# Side-chain replacements in a minibinder for FK506-binding protein 2

The target is FK506-binding protein 2.

Target sequence: MRFSIFSTLLVSLATLSTAAELGIEKTHEVECTRKTVKGDTVQMHYKGTLQSDGSEFDSSYKRNSPLKFKVGSGMVIKGWDEGLLDMCIGEKRTLTIPPEYGYGSRGVGPIPGGATLIFETELVGIDGVSKDEL

Starting binder sequence: EDEFYEHMLANRELALGAYKKYRNLSKEERKKAFEEFKEDMKERFSEETLEAFRKLYLNPELFDEFFKKYLNQ

In silico complex, binder last:
């Protein structure tokens, strides 16, 4: 009848392990042979929202101009550098980025400190990769 | 140069926020702000990206025309 200390410890360990993890969900899959690797210069469409209230803080779609950056190189936040690897051109992902993978505890412009960010992403292209390799 | 703008565009909310907050502050205030920013971000960004932000923090007036487009959006 009494739950053992081991069961309580397991629950406690689960709560202690609630340190946020990077969430990566493929929302549109594409089969390809050439996937993003660290050091690729990519063109990425995105829409960024706050998890807390769904408010949009940025969108490359509104500018009709995908963002160009070198992935895996420390040019962008950690959640992007990790979450946009192994990605096919045309693939879409939703990233759930906890603050330690984003901007941390200090706010940044419209992004409050400690925010979890939701990015809908779409890989538009990889520099030096032709359409024939899609 | 072009590399500076790529780093700023890759981090546009961070760059725009820094420009808005610090553009009209004293040189001493901007230097202190950059050192705090660097301590916060040194394990998240490459030295190349940190150098781009250093240029922004220390000499934001050189980039007034670049950021004017963001302020008009």
């Amino acid at each position: 009848m009494r739950f053992s200390i081991f069961s309580t410890l397991l629950v406690s360990l689960a709560t202690l392990s609630t340190a946020a993890e990077l969430g990566i969900e493929k929302t549109h899959e594409v089969e390809c042979t050439r996937k993003t690797v660290k050091g690729d210069t990519v063109q990425m469409h995105y829409k960024g929202t706050l998890q807390s209230d769904g408010s949009e803080f940025d969108s490359s779609y509104k500018r009709n101009s995908p963002l160009k950056f070198k992935v895996g190189s420390g040019m962008v936040i950690k959640g992007w550098d990790e979450g946009l690897l192994d990605m096919c051109i045309g693939e879409k992902r939703t990233l759930t980025i906890p603050p330690e993978y984003g901007y941390g505890s200090r706010g940044v412009g419209p992004i409050p400190g400690g925010a979890t960010l939701i990015f809908e992403t779409e890989l538009v292209g990889i520099d030096g990769v032709s359409k024939d390799e899609l | 140069e072009d590399e500076f703008y790529e780093h700023m565009l890759a981090n546009r909310e961070l760059a725009l926020g820094a420009y808005k907050k610090y553009r009209n502050l004293s040189k001493e205030e901007r230097k202190k702000a950059f050192e705090e920013f660097k301590e916060d971000m040194k394990e998240r960004f490459s030295e190349e990206t940190l150098e781009a932000f250093r240029k922004l923090y220390l000499n934001p007036e050189l980039f007034d025309e670049f950021f004017k487009k963001y302020l008009n959006q």

All structures and changes in binding described here are computed predictions, not measurements.

Round 1. The starting design is the first template, meaning the best design so far. Met41→Tyr alters a residue in the binder's third helix that only grazes target Tyr103. Carrying this replacement, the binder forms a far stronger predicted interaction, and the variant becomes the template. Tyr41 makes only light contact with target Gly102 and Tyr103, so the contacts do not explain a gain this large.

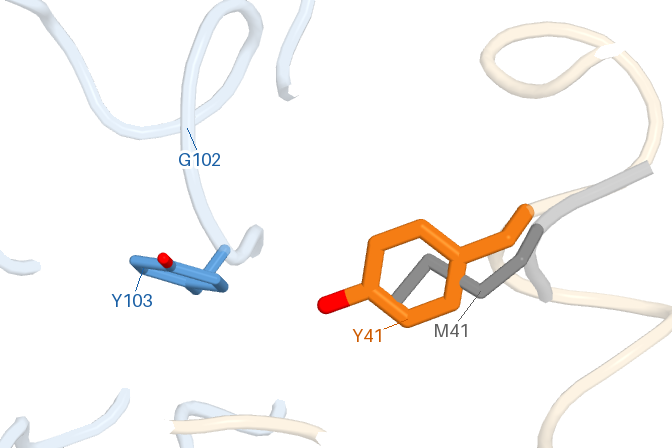
Met41→Tyr, with the old side chain in gray, the new one in orange, and target Gly102 and Tyr103 in blue. These views use one predicted model apiece and draw its polar contacts as dashes; the text counts only contacts that most of the models share.

Round 2. Phe45→Ile changes a binder loop residue that rests against target Met75 and Val76. This variant is predicted to bind much less tightly than the template. Ile45 merely brushes target Gly74, and binder Thr49 loses its hydrogen bond to that glycine's backbone. The shorter, branched side chain probably cannot reach the hydrophobic surface the ring covers.

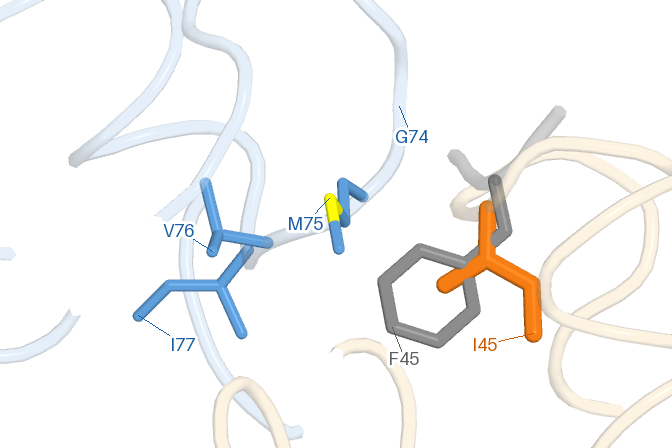
Phe45→Ile beside target Gly74, Met75, Val76 and Ile77.

Round 3. Leu14→Asn alters the binder's second helix, where leucine lies against target Tyr103 and Val108. Predicted binding is severely impaired. No reliable pose emerges for the variant, but a polar amide is plausibly a poor partner for these largely nonpolar side chains.

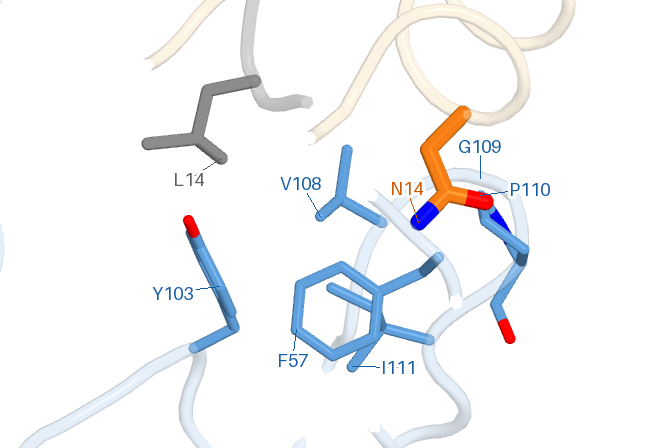
Leu14→Asn laid onto the template's pose, near target Phe57, Tyr103, Val108 and Ile111.

Round 4. Leu14→Val puts a smaller hydrophobic residue at the same contact with target Tyr103 and Val108. The computed outcome is a large loss in target engagement. Val14 keeps both partners, but binder Glu13 loses contact with target Ile111. Valine's shorter reach may shift how this helix sits.

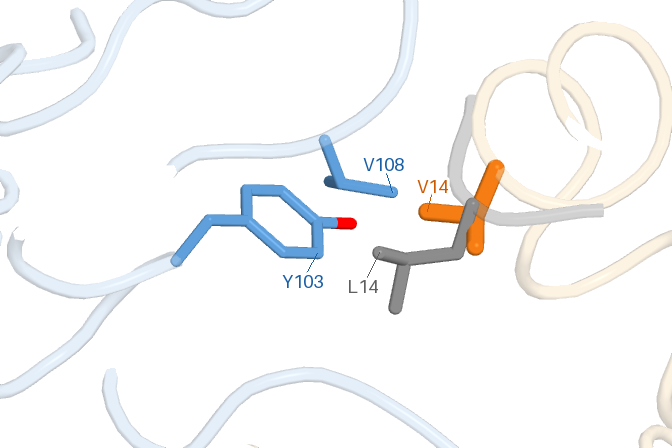
Leu14→Val with target Tyr103 and Val108.

Round 5. Arg12→Asp reverses a charge in the binder's second helix, where arginine leans against the similarly positive target Arg63. With it in place, the binder is expected to fall far short of the template. Asp12 forms a salt bridge with target Arg63 and a hydrogen bond to target Tyr46, but also lies near the negative target Asp58. That repulsion may outweigh the new bonds.

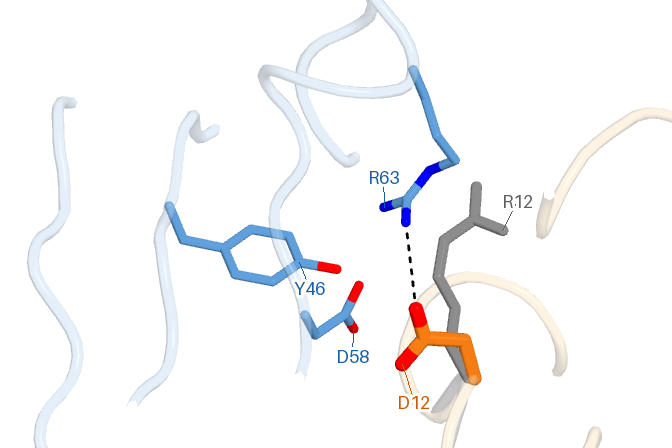
Arg12→Asp among target Tyr46, Asp58 and Arg63.

Round 6. Leu14→Met offers a longer, more flexible chain to leucine's partners, target Tyr103 and Val108. The resulting binder forms a much weaker modelled interaction than the template does. Both contacts persist, so the cost may lie in a poorer fit or in holding a flexible side chain still.

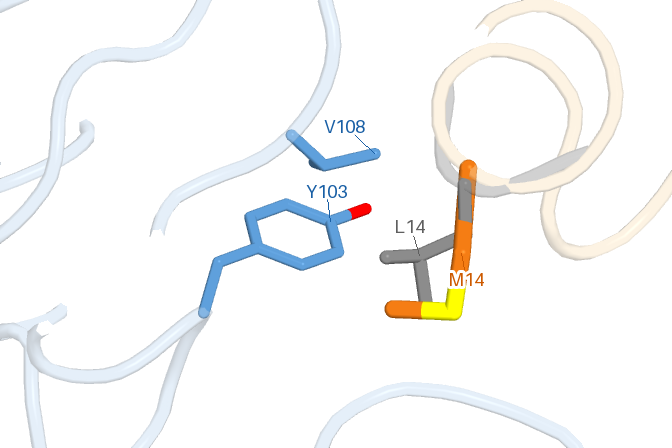
Leu14→Met beside target Tyr103 and Val108.

Round 7. Ala10→Phe enlarges a residue in the binder's first helix that sits against target Met75. The variant is predicted to hold the target far less tightly than the template does. It cannot be placed on the target with confidence. A likely reason is that a ring does not fit where a methyl group does.

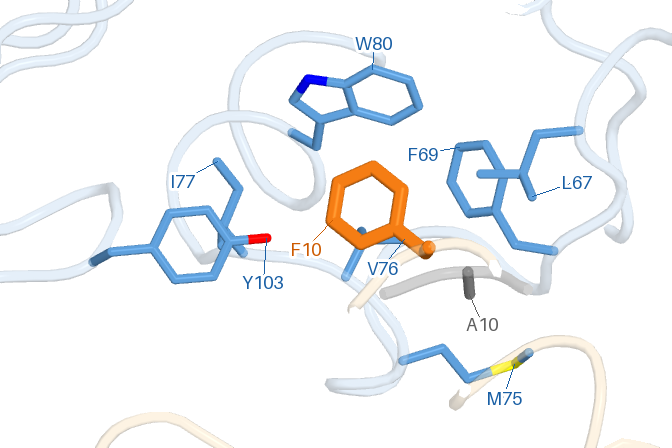
Ala10→Phe with target Leu67, Phe69, Met75, Val76 and Trp80.

Round 8. Leu14→Phe brings an aromatic ring to the binder position facing target Tyr103 and Val108. In terms of predicted binding, the variant is greatly impaired. Phe14 still meets both residues, as valine and methionine do, which suggests that leucine's particular shape matters beyond being hydrophobic.

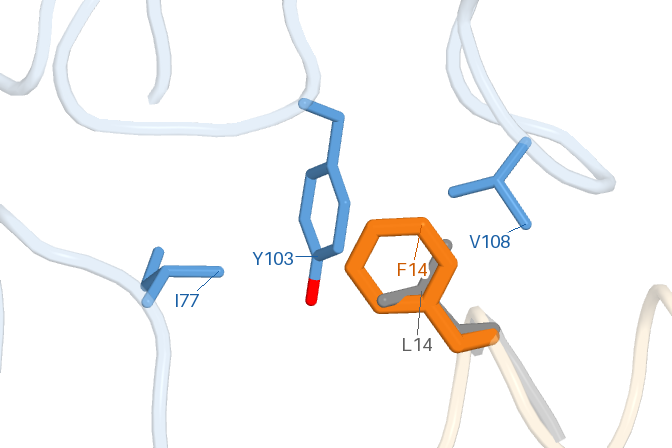
Leu14→Phe near target Ile77, Tyr103 and Val108.

Round 9. Glu13→His changes a residue in the binder's second helix that contacts target Phe57, Pro110 and Ile111, with its charge close to target Asp58. The predicted result is essentially no change in engagement, and the template keeps Glu13. His13 retains those contacts, adds packing against target Asp58 and Val108, and hydrogen-bonds to Asp58. The cost of stripping water from polar groups may offset these additions.

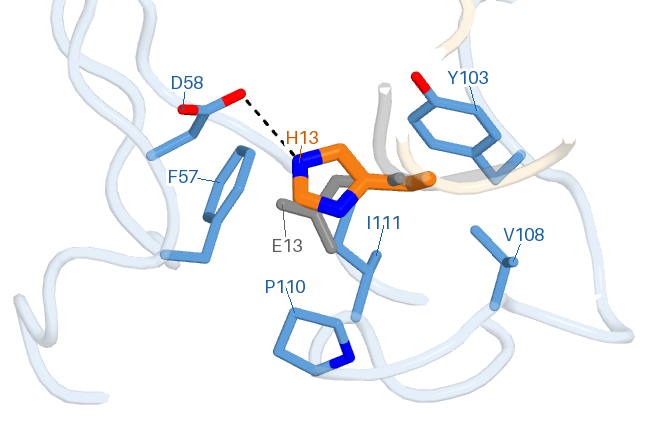
Glu13→His among target Phe57, Asp58, Val108, Pro110 and Ile111.

Round 10. Ser46→Leu alters a binder loop residue that lies against target Gly74 and shares a backbone-to-backbone hydrogen bond with it. With leucine in place, the binder is predicted to underperform the template. Both interactions survive, and Leu46 also reaches target Ser73, so the contacts leave the loss unexplained. Perhaps a small polar residue better suits this loop.

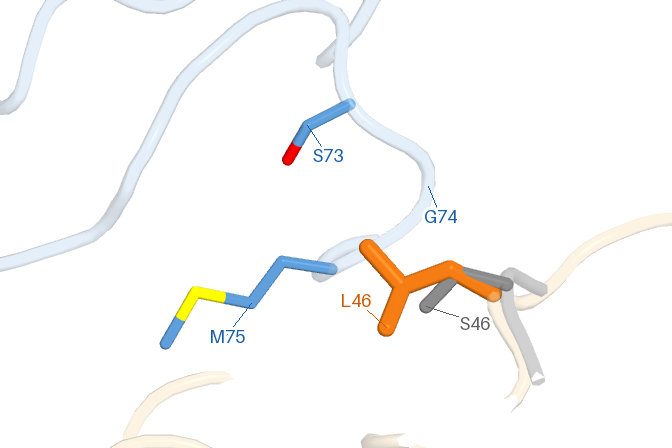
Ser46→Leu beside target Ser73, Gly74 and Met75.

Round 11. Phe45→Ser removes the binder ring that covers target Met75 and Val76. Carrying serine, the binder has a far weaker computed interaction than the template. Ser45 only skims target Gly74, and binder Thr49 again loses its hydrogen bond. Binder Tyr41 settles against target Tyr103, but this apparently cannot make up for the missing ring.

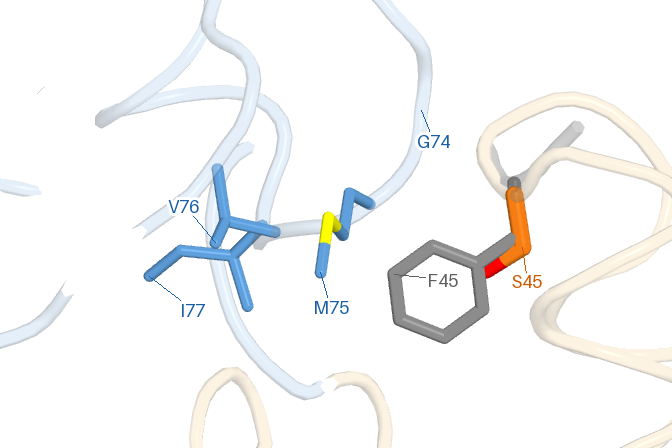
Phe45→Ser with target Gly74, Met75, Val76 and Ile77.

Round 12. Leu9→Arg changes a residue in the binder's first helix that scarcely reaches target Leu67. This variant is predicted to bind more tightly and becomes the template, now carrying Arg9 and Tyr41. Contact with Leu67 remains faint and does not explain the gain. A charged side chain may be better suited to what is probably a water-exposed edge.

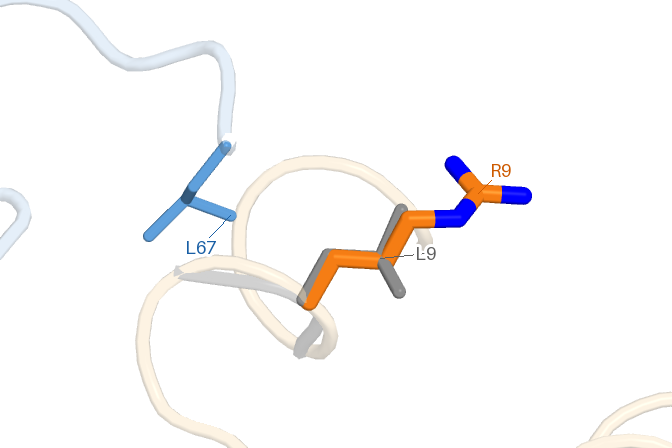
Leu9→Arg near target Leu67.

Round 13. Arg44→Phe replaces a residue in the binder's third helix that hydrogen-bonds to the backbone of target Gly102. Modelled binding is sharply impaired. There is no trustworthy pose from which to read new contacts, though a broad, rigid ring may be hard to accommodate where arginine can bend.

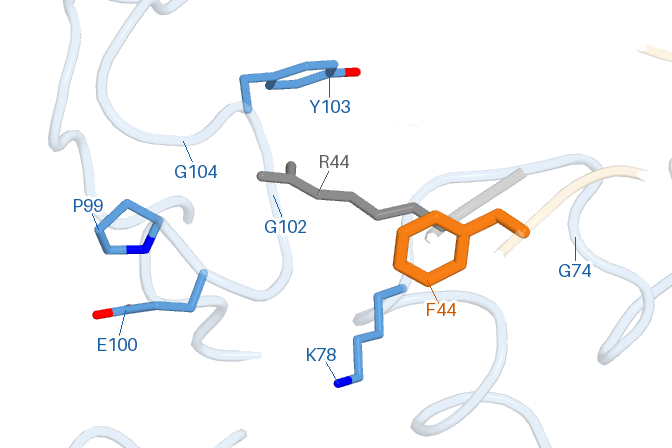
Arg44→Phe laid onto the template's pose, near target Lys78, Glu100, Gly102 and Tyr103.

Round 14. Ala10→Leu places a larger aliphatic chain where alanine touches target Met75. The expected outcome for engagement is a heavy loss. Leu10 contacts target Leu67, Phe69, Met75 and Val76, but binder Phe45 loses its contact with Met75. Together with round 7, this suggests that bulk at position 10 crowds the interface.

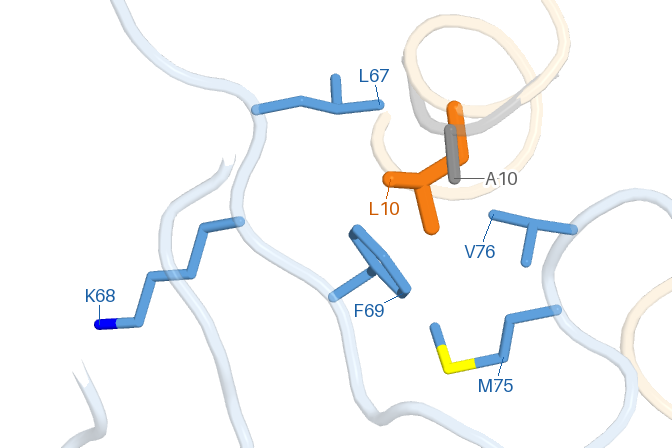
Ala10→Leu among target Leu67, Phe69, Met75 and Val76.

Round 15. Phe45→Tyr adds a hydroxyl to the binder ring lying on target Met75 and Val76. With this addition, the binder is predicted to trail the template by a wide margin. Its placement on the target is uncertain. The hydroxyl may lack room or a hydrogen-bonding partner in a site that fits phenylalanine closely.

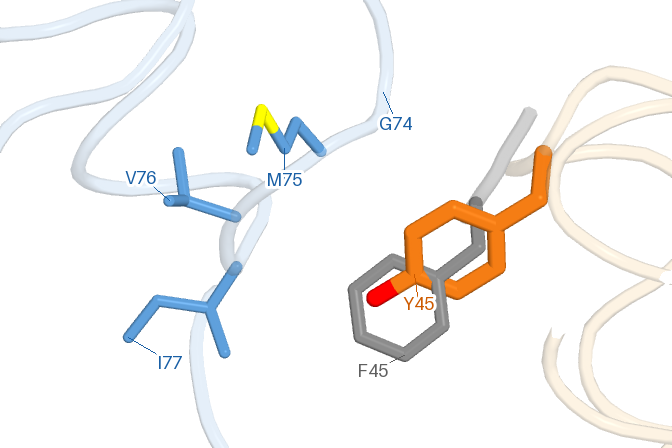
Phe45→Tyr laid onto the template's pose, beside target Gly74, Met75, Val76 and Ile77.

Round 16. Glu6→Asn removes a charge from the binder's first helix, at a residue in glancing contact with target Met75. The predicted interaction roughly matches that of the template, which keeps Glu6. Asn6 touches Met75 just as lightly, so neither side chain seems to contribute much.

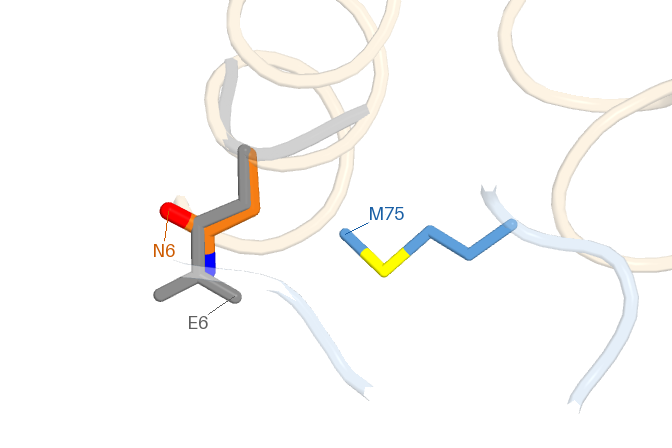
Glu6→Asn near target Met75.

Round 17. Arg44→Val puts a short, nonpolar side chain in place of the arginine that bonds to the backbone of target Gly102. The variant is computed to bind more tightly and becomes the template. Val44 gives up the hydrogen bond and nestles against target Ile77. A compact hydrophobic group probably gains useful packing here without phenylalanine's bulk.

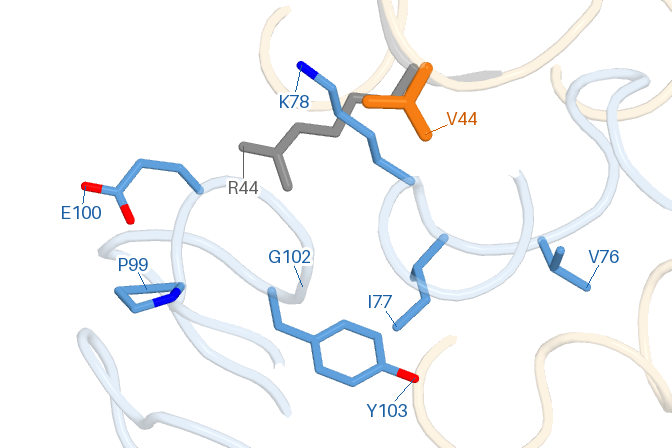
Arg44→Val with target Val76, Ile77, Lys78, Gly102 and Tyr103.

Round 18. Arg9→Ile returns a hydrophobic residue to the binder position that just brushes target Leu67. Predicted binding is impaired, so Arg9 stays. Ile9 makes similarly slight contact, while binder Arg12 loses a salt bridge with target Asp58. Since arginine outranks both leucine and isoleucine here, it may help indirectly, through solvation or the positioning of nearby side chains.

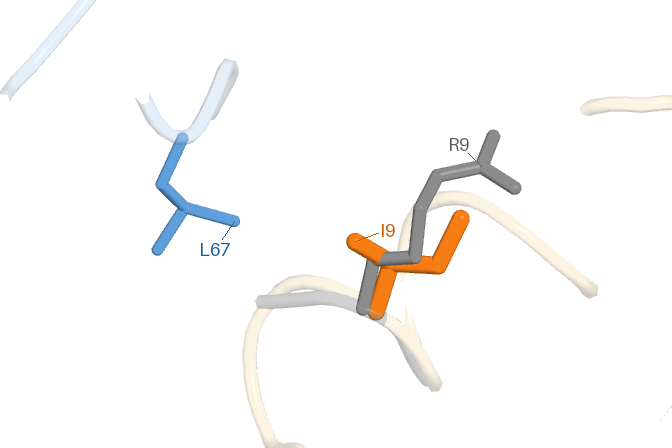
Arg9→Ile beside target Leu67.

The best design overall carries Leu9→Arg + Met41→Tyr + Arg44→Val. It is predicted to bind far better than the starting design, and its interface is modelled with confidence.

Final binder sequence: EDEFYEHMRANRELALGAYKKYRNLSKEERKKAFEEFKEDYKEVFSEETLEAFRKLYLNPELFDEFFKKYLNQ

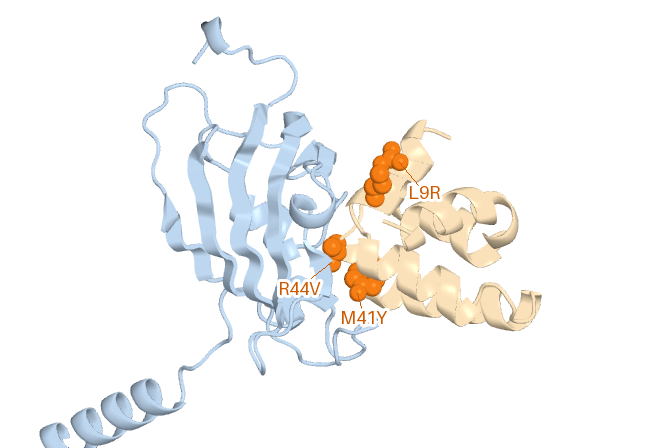
The whole final complex, with the target in pale blue, the binder in pale orange, and binder Arg9, Tyr41 and Val44 as orange spheres.

The predictions favor a close fit at two hydrophobic patches on the target. Around target Met75, Val76 and Ile77, the binder does best with a small Ala10, a compact Val44 and the plain aromatic ring of Phe45. Against target Tyr103 and Val108, binder Leu14 far outranks every alternative tried. Hydrogen bonds to the target's backbone accompany this packing, from binder Asn11 to Met75 and from binder Ser46 and Thr49 to Gly74. Binder Arg12 and Asp40 form salt bridges with target Asp58 and Arg106, respectively, though Asn11, Asp40 and Thr49 are never varied. Binder Tyr41 and Arg9 are also favored, despite little direct contact.

On the binder, the predictions tolerate Asn6 and His13 but argue against bulk at position 10, phenylalanine at 44, leucine at 46, aspartate at 12 and aliphatic residues at 9. They also disfavor even conservative replacements of Leu14 or Phe45. On this surface, they appear to reward a well-matched shape more than added contacts.